Side-chain swaps in a nanobody designed against a DUF4440 domain-containing protein

The starting design is a 113-residue nanobody (VHH) modelled against the exposed strands of a DUF4440 domain-containing protein from a Pseudomonadota bacterium. All structures and binding effects described here are computed predictions, not measurements.

Target sequence: MKADQVLDDWQRFLNQGDLENIIRLYSDEAILWGTFSNIIRDSSKLIGEYFEELFEKDNLRVDWGTVYPRVYDGFHLYSGTYEFSYTDNKLVTLPARFTFAIGHEKDAVFKILAHHSSLIPNDPEL

Starting design: QVQLQESGGGLVQAGGSLRLSCAASGNTFLVFTMGWYRQAPGKEREFVAAITKSGRTDYADSVKGRFTISRDNAKNTVYLQMNSLKPEDTAVYYCASGNQRYWGQGTQVTVSS

Predicted starting complex, target first:
Amino acid sequence: MKADQVLDDWQRFLNQGDLENIIRLYSDEAILWGTFSNIIRDSSKLIGEYFEELFEKDNLRVDWGTVYPRVYDGFHLYSGTYEFSYTDNKLVTLPARFTFAIGHEKDAVFKILAHHSSLIPNDPEL
Amino acid sequence: QVQLQESGGGLVQAGGSLRLSCAASGNTFLVFTMGWYRQAPGKEREFVAAITKSGRTDYADSVKGRFTISRDNAKNTVYLQMNSLKPEDTAVYYCASGNQRYWGQGTQVTVSS
Repeated sequence: MKADQVLDDWQRFLNQGDLENIIRLYSDEAILWGTFSNIIRDSSKLIGEYFEELFEKDNLRVDWGTVYPRVYDGFHLYSGTYEFSYTDNKLVTLPARFTFAIGHEKDAVFKILAHHSSLIPNDPEL
Repeated sequence: QVQLQESGGGLVQAGGSLRLSCAASGNTFLVFTMGWYRQAPGKEREFVAAITKSGRTDYADSVKGRFTISRDNAKNTVYLQMNSLKPEDTAVYYCASGNQRYWGQGTQVTVSS
């Protein structure tokens, strides 16, 4: 699986609420700091719990903004923006910034090694 | 770094129609969901409609069935089709980003009896 296919699958599985398959995109040693939590997820168990709770949101979707790839030997970095949306009586939207670190392990399968995501600041000074 | 410019406001008789446009420019990669808000004299600004980049919409109850929001992503432009206008729709209409960080200058809509 190519590194950019991991991002496409991540979006597809998130938009489908596919808990089992989205978790499989993450390495066993992956670290996730997700947009919806103050808790760093540094184990497969914690990453699973993050998505399990996230998928309780109704009609959860993510739309890509701009994605900036950087290709290195053996792994890829993707930084950019995306927007989460879901229904909570009304449409709720959360634009965010991300970096995915994606690389292959022993089996030559590309996995998410690290995923950081945060809200876009309301009042940036820079 | 994002500029929003509304157009299409004006005076219209009750029961009439207007179409508002909002063009985004600048760092438009920071703009995803776009929406319309309105403010009547002496009242707080209120939500009218919003549309995500992929086309999901939401409307205030007071405009459902009469107003339609749409977008042309290639032009970074959002539209508000306003039908069956009522005097209560009289307000300054503002275009805004979904996180409400970027706002246009507003366009006046006046609906006469």

Numbering runs sequentially along each chain and follows no antibody scheme. In the binder's CDR1, Phe32 lies across target Gly65, Thr81, Tyr82, Glu83 and Pro95, while Thr33 hydrogen-bonds to target Glu83 and touches Thr93. In CDR2, Thr52 and Asp58 meet target Leu91, Lys53 and Ser54 meet target Asp63, and Arg56 lies beside target Arg61. In CDR3, Asn99 rests on target Pro95, and Arg101 reaches target Pro121 and Asn122. Each variant is built on and compared with the working design, the best one so far.

1. The F32I/T52L variant is predicted to bind much less strongly than the starting design. No reliable pose emerges, so its contacts are unknown. Isoleucine lacks the flat ring that Phe32 spreads over the target strands, and leucine adds bulk where Thr52 already meets target Leu91. Either could spoil the fit, and neither is kept.

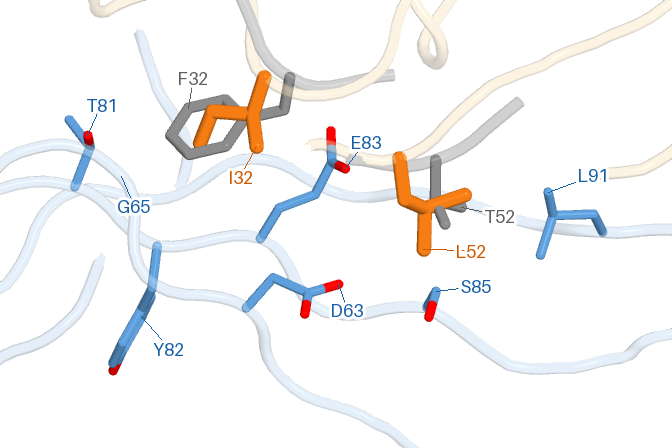
F32I/T52L near target Gly65, Tyr82, Glu83 and Leu91, with old side chains in gray, new ones in orange and target residues in blue. In every panel, a dashed line is a polar contact in that particular model; a bond that most other predictions lack is treated as absent in the text.

2. With F29T/F32A, the computed outcome is negative for binding, and the starting design stays. The binder again has no dependable placement. In CDR1, Phe29 only grazes target Thr66 and Thr81, whereas Phe32 covers a broad patch that alanine's methyl group could hardly fill. Position 32 is therefore the likelier cause, although the swaps are not separated.

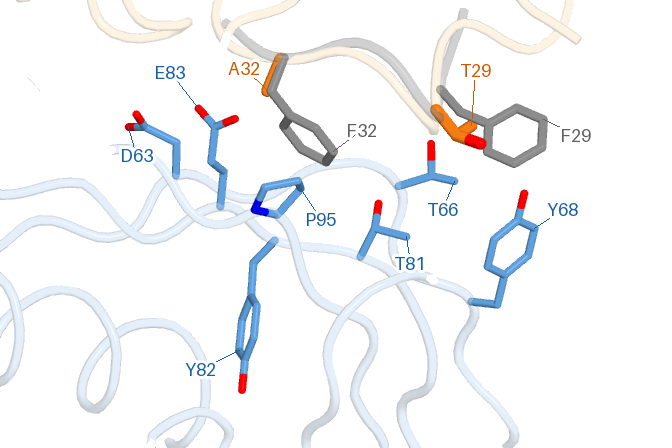
F29T/F32A near target Thr66, Thr81, Tyr82 and Pro95.

3. R56M/N99D is predicted to make the nanobody bind the target better. Arg56 hydrogen-bonds to target Ser85 and the Asn59 backbone, but it also holds a positive charge close to target Arg61. Methionine gives up those bonds and still lies against Arg61, so relief of repulsion is a plausible explanation. Asp99 rests on target Pro95 as asparagine did, and its share is unknown. Both swaps enter the working design.

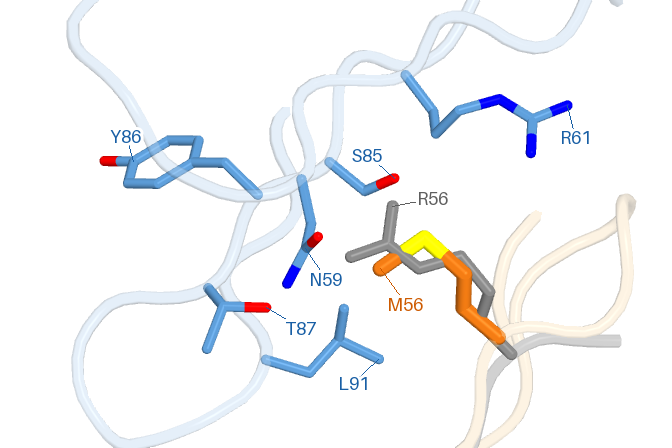
R56M near target Asn59, Arg61 and Ser85.

4. Carrying S54G/M56F, the binder is improved in predicted binding over the working design. Phe56 extends methionine's contact with target Arg61 to Asn59 and Leu91, suggesting that a broad, uncharged ring suits this surface. Gly54 preserves a hydrogen bond to target Asp63, made through its backbone, so the serine hydroxyl appears dispensable. The pair is carried forward.

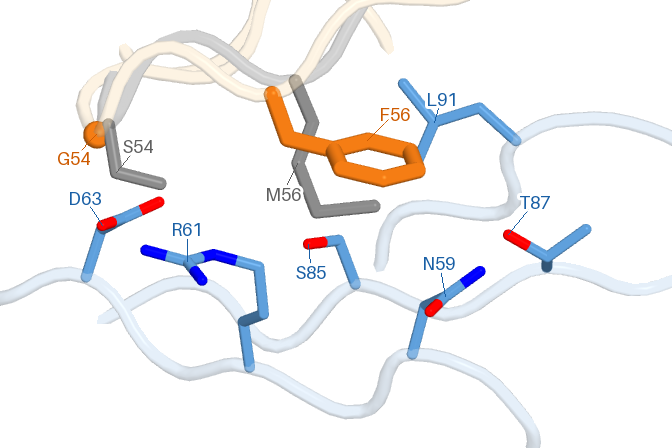
S54G/M56F near target Asn59, Arg61, Asp63 and Leu91.

5. The F29S/T33R variant is expected to bind far less strongly, and the working design stands. Its position on the target is uncertain. Phe29 has little contact to lose, but Thr33 bonds to target Glu83 through both backbone and side chain. Arginine complements glutamate in charge, yet may be too long for a place where threonine sits so close to the strand.

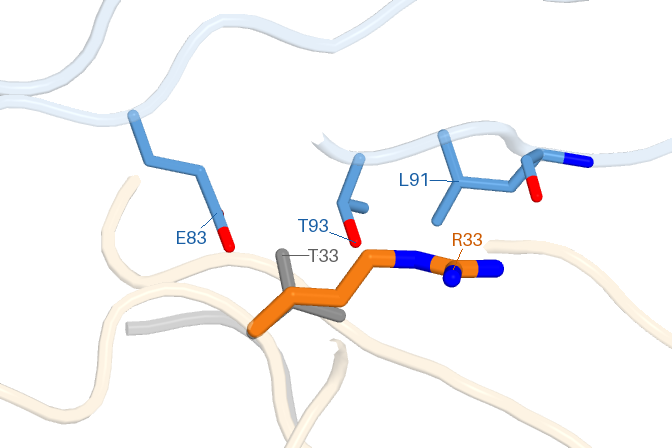
T33R laid onto the earlier design's pose, near target Glu83, Leu91 and Thr93.

6. For F29Y/F32Y, the computed outcome is strongly negative for binding, and both swaps are dropped. The contacts do not explain this. Tyr29 brushes target Thr66 and Thr81 as before, and Tyr32 keeps phenylalanine's packing while adding a hydrogen bond to target Thr81. Burying a hydroxyl may cost more than its bond repays, but that is conjecture.

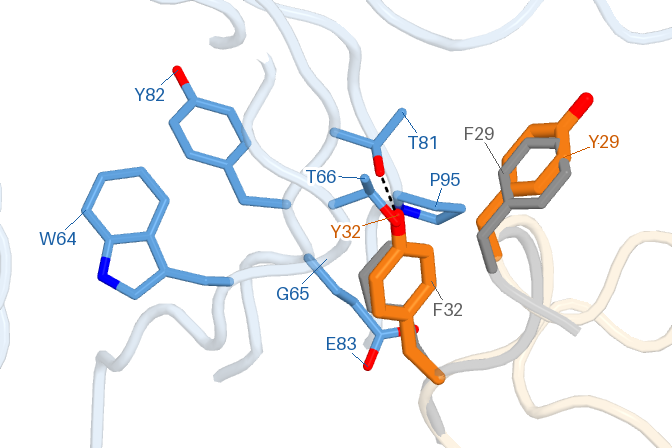
F29Y/F32Y near target Gly65, Thr66, Thr81 and Tyr82.

7. F29S/R101S is predicted to make the nanobody a better binder, and both swaps are kept. Ser29 replaces a glancing contact with a backbone hydrogen bond to target Thr81, perhaps because a smaller residue lets CDR1 approach. By this stage Arg101 bonds to target Ile120, Pro121 and Asn122, whereas Ser101 has no lasting contact, so those bonds appear expendable. The tolerance of Ser29 here also points to T33R as the problem in variant 5.

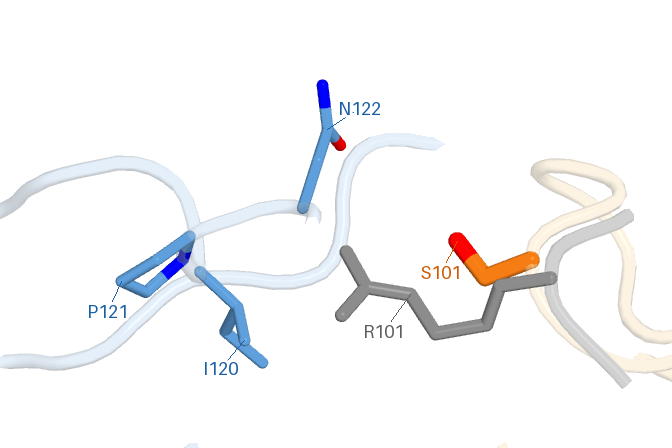
R101S near target Ile120, Pro121 and Asn122.

8. Carrying K53M/D58V, the binder is impaired in predicted binding, and neither swap is retained. Met53 still touches target Asp63 but lacks lysine's charge and its hydrogen bond to the target Trp64 backbone. Val58 likewise touches target Leu91 without aspartate's bond to that residue's backbone. Binder Ser29 and Phe32 also lose target Thr81, and Thr52 loses target Leu91, suggesting that the polar side chains help hold the wider pose.

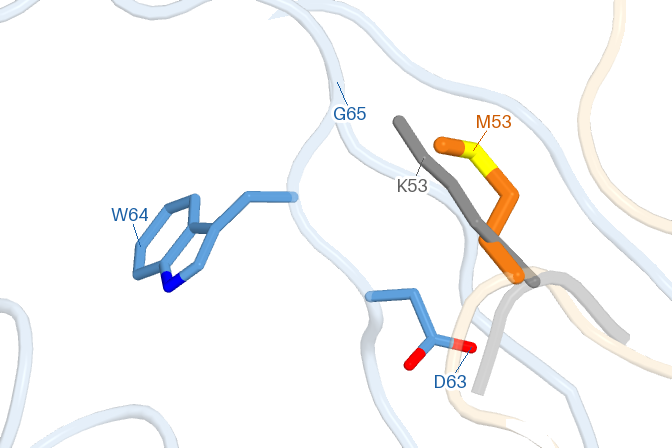
K53M near target Asp63, Trp64 and Gly65.

9. The T33V/F56Y variant is predicted to bind much less strongly and is set aside. It yields no trustworthy pose. Valine has nearly threonine's shape but no hydroxyl to offer target Glu83. Tyrosine adds a hydroxyl to the Phe56 ring, which in the working design now rests on target Asn59 and Leu91. This variant alone cannot apportion the loss.

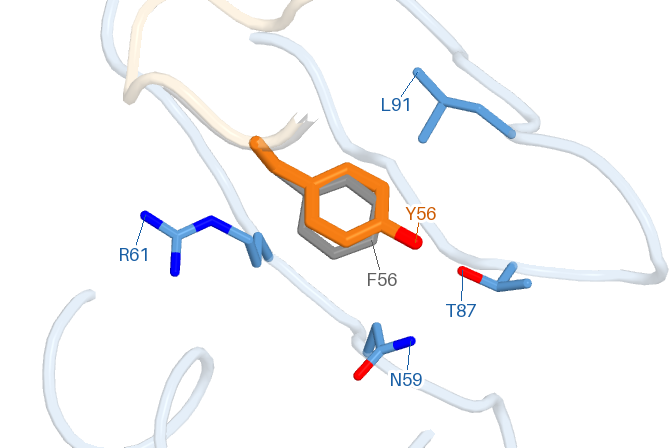
F56Y laid onto the earlier design's pose, near target Asn59, Arg61, Thr87 and Leu91.

10. Computed against the working design, F32R/T33K is strongly negative for binding and is discarded. The model cannot settle on a placement. Two long, positive side chains replace the Phe32 ring and the Thr33 hydroxyl. Any attraction to target Asp63 and Glu83 apparently fails to make up for the close fit of the original pair.

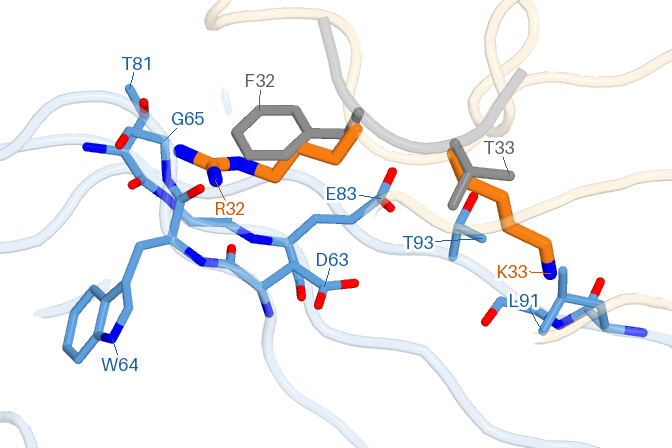
F32R/T33K laid onto the earlier design's pose, near target Asp63, Tyr82, Glu83 and Thr93.

11. T33P/G54R is expected to make the nanobody bind far worse, so the working design is unchanged. The pose is unresolved. Proline has neither a backbone NH nor a hydroxyl, so it cannot reproduce the bonding of Thr33 to target Glu83. Arginine at 54 would put bulk beside target Asp63 and a like charge near target Arg61. Either swap could be responsible.

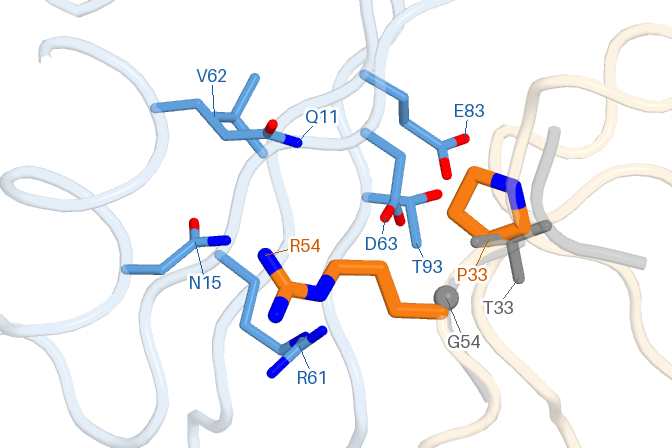
T33P/G54R laid onto the earlier design's pose, near target Arg61, Asp63 and Glu83.

12. Carrying G54Q/D58H, the binder is greatly impaired in predicted binding, and the swaps are not adopted. Gln54 packs against target Asp63 and bonds to it through its side chain instead of its backbone. His58 touches target Leu91 but loses the hydrogen bond to its backbone. Binder Thr52 and Phe56 come away from Leu91, and Phe56 also leaves target Asn59, as though the larger residues push CDR2 out of place.

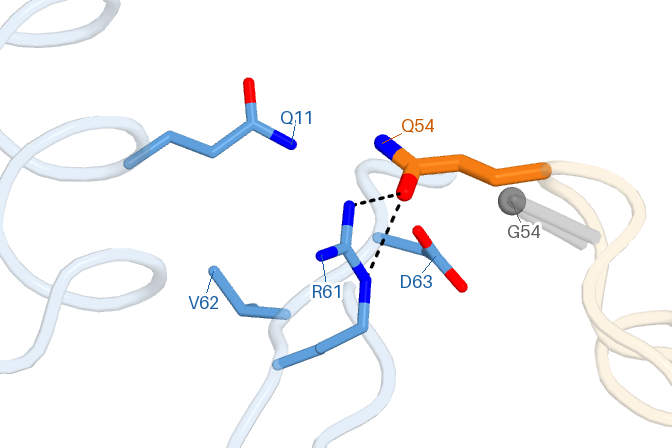
G54Q near target Arg61, Val62 and Asp63.

13. The L30I/F56L variant is predicted to bind less strongly and is not kept. In CDR1, Ile30 makes firmer contact with target Ile120, which leucine only skims. Leu56, however, merely brushes target Asn59 and Ser85, where phenylalanine lies against Asn59 and Leu91. Leucine seems too small to span that surface.

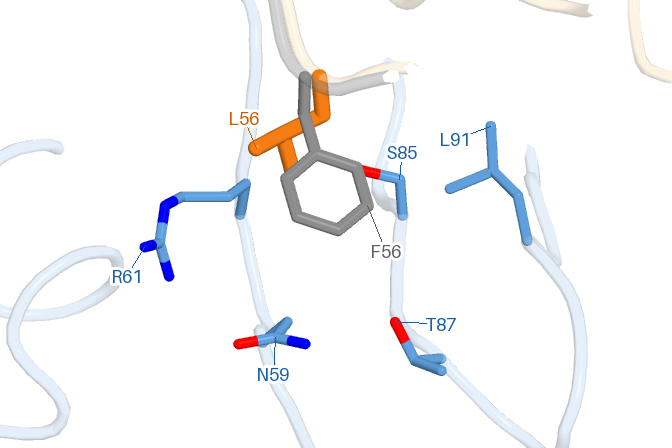
F56L near target Asn59, Ser85 and Leu91.

14. With F32Q/K53G, the computed outcome is strongly negative for binding, and the working design remains. Gln32 meets target Asp63 and Glu83 but abandons Gly65, Thr81, Tyr82 and Pro95. Gly53 trades lysine's packing and its bond to target Trp64 for a backbone bond to target Asp63, and binder Phe56 loses target Asn59. The new polar contacts seem a poor substitute for the lost packing.

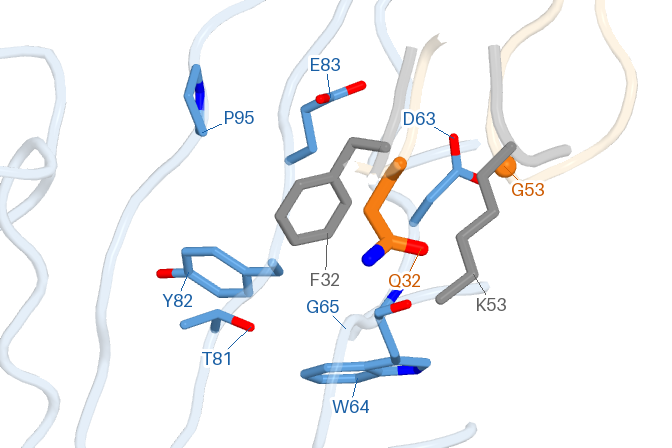
F32Q/K53G near target Asp63, Trp64, Tyr82 and Glu83.

15. F32G/T33F is predicted to make the nanobody bind much worse and is dropped. No convincing pose is found. The swaps in effect move the ring one residue along, which would vacate the patch beside target Tyr82 and Pro95 and put a bulky, nonpolar group where Thr33 bonds to target Glu83.

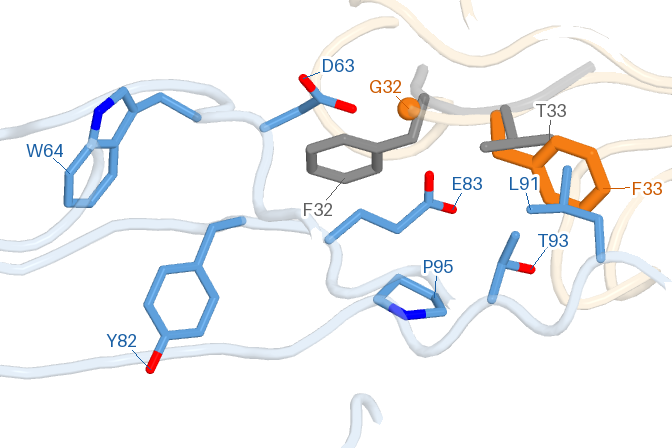
F32G/T33F laid onto the earlier design's pose, near target Tyr82, Glu83, Thr93 and Pro95.

16. Carrying S29G/K53I, the binder is greatly impaired in predicted binding, and neither swap goes forward. Gly29 loses the backbone bond to target Thr81, and Ile53 leaves target Asp63 and Trp64 for Glu83. Binder Phe32 shifts from target Gly65 and Tyr82 toward Ile120, while Gly54 loses its bond to target Asp63. The binder appears to slide, possibly for want of the lysine as an anchor.

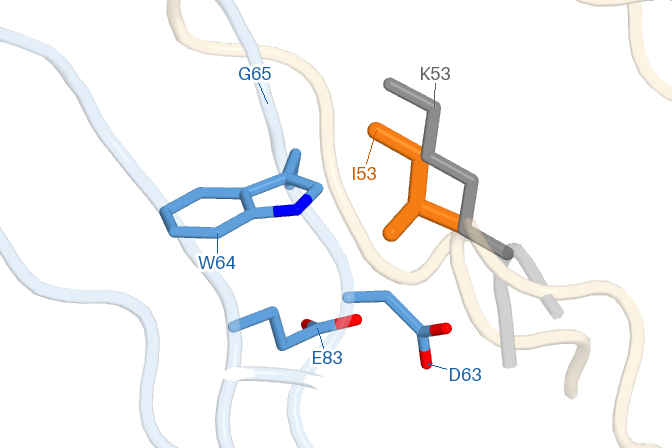
K53I near target Asp63, Trp64 and Glu83.

17. The L30I/F56Y variant is expected to bind about as strongly as the working design, which is retained. Ile30 again rests on target Ile120. Tyr56 keeps target Leu91, exchanges Asn59 for Arg61 and hydrogen-bonds to target Thr87. Since variant 13 differs only at position 56, tyrosine is predicted to serve better there than leucine. Its tolerance also implicates T33V in variant 9.

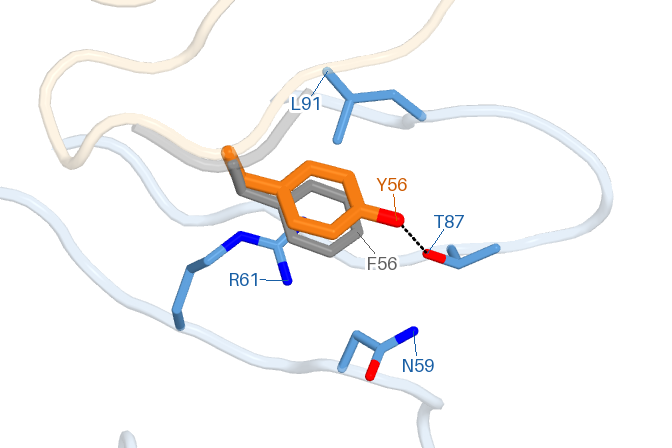
F56Y near target Asn59, Arg61, Thr87 and Leu91.

The best design overall is variant 7, which differs from the start by F29S/S54G/R56F/N99D/R101S. It is predicted to bind far better than the starting design, with moderate confidence in the modelled interface.

Final design: QVQLQESGGGLVQAGGSLRLSCAASGNTSLVFTMGWYRQAPGKEREFVAAITKGGFTDYADSVKGRFTISRDNAKNTVYLQMNSLKPEDTAVYYCASGDQSYWGQGTQVTVSS

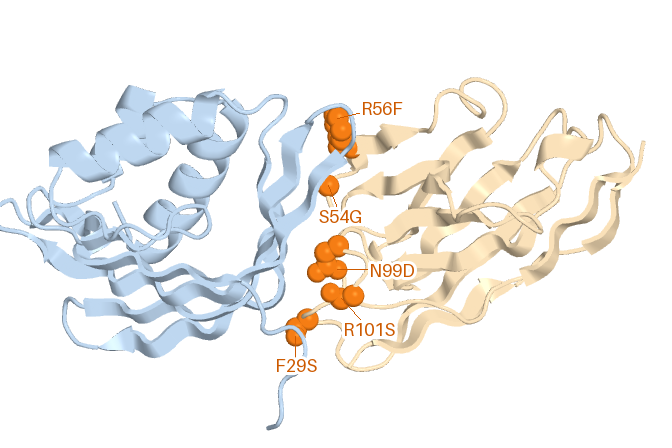
The final complex, with the target in pale blue, the binder in pale orange and side chains that differ from the start as orange spheres.

The predictions favor a binder centered on Phe32, covering the target strands around Gly65, Tyr82 and Pro95, and Thr33, hydrogen-bonded to target Glu83. Every variant altering either fares worse, even with tyrosine at 32 or valine at 33, although each carries a second swap. In CDR2, the predictions favor an uncharged aromatic ring at 56 against target Leu91, a small residue at 54 beside target Asp63, and Lys53 and Asp58 bonding to the target backbone at Trp64 and Leu91. Binder Thr52 adds packing on Leu91.

At the edges, the favored design has Ser29 bonding through its backbone to target Thr81, Asp99 resting on target Pro95 with a backbone bond to Thr93, and a small residue at 101. The predictions argue against positive charge beside target Arg61, long side chains at binder positions 33 and 54, and nonpolar replacements at 53 and 58. An extra hydrogen bond or a nominally complementary charge does not, by itself, predict stronger binding to this target.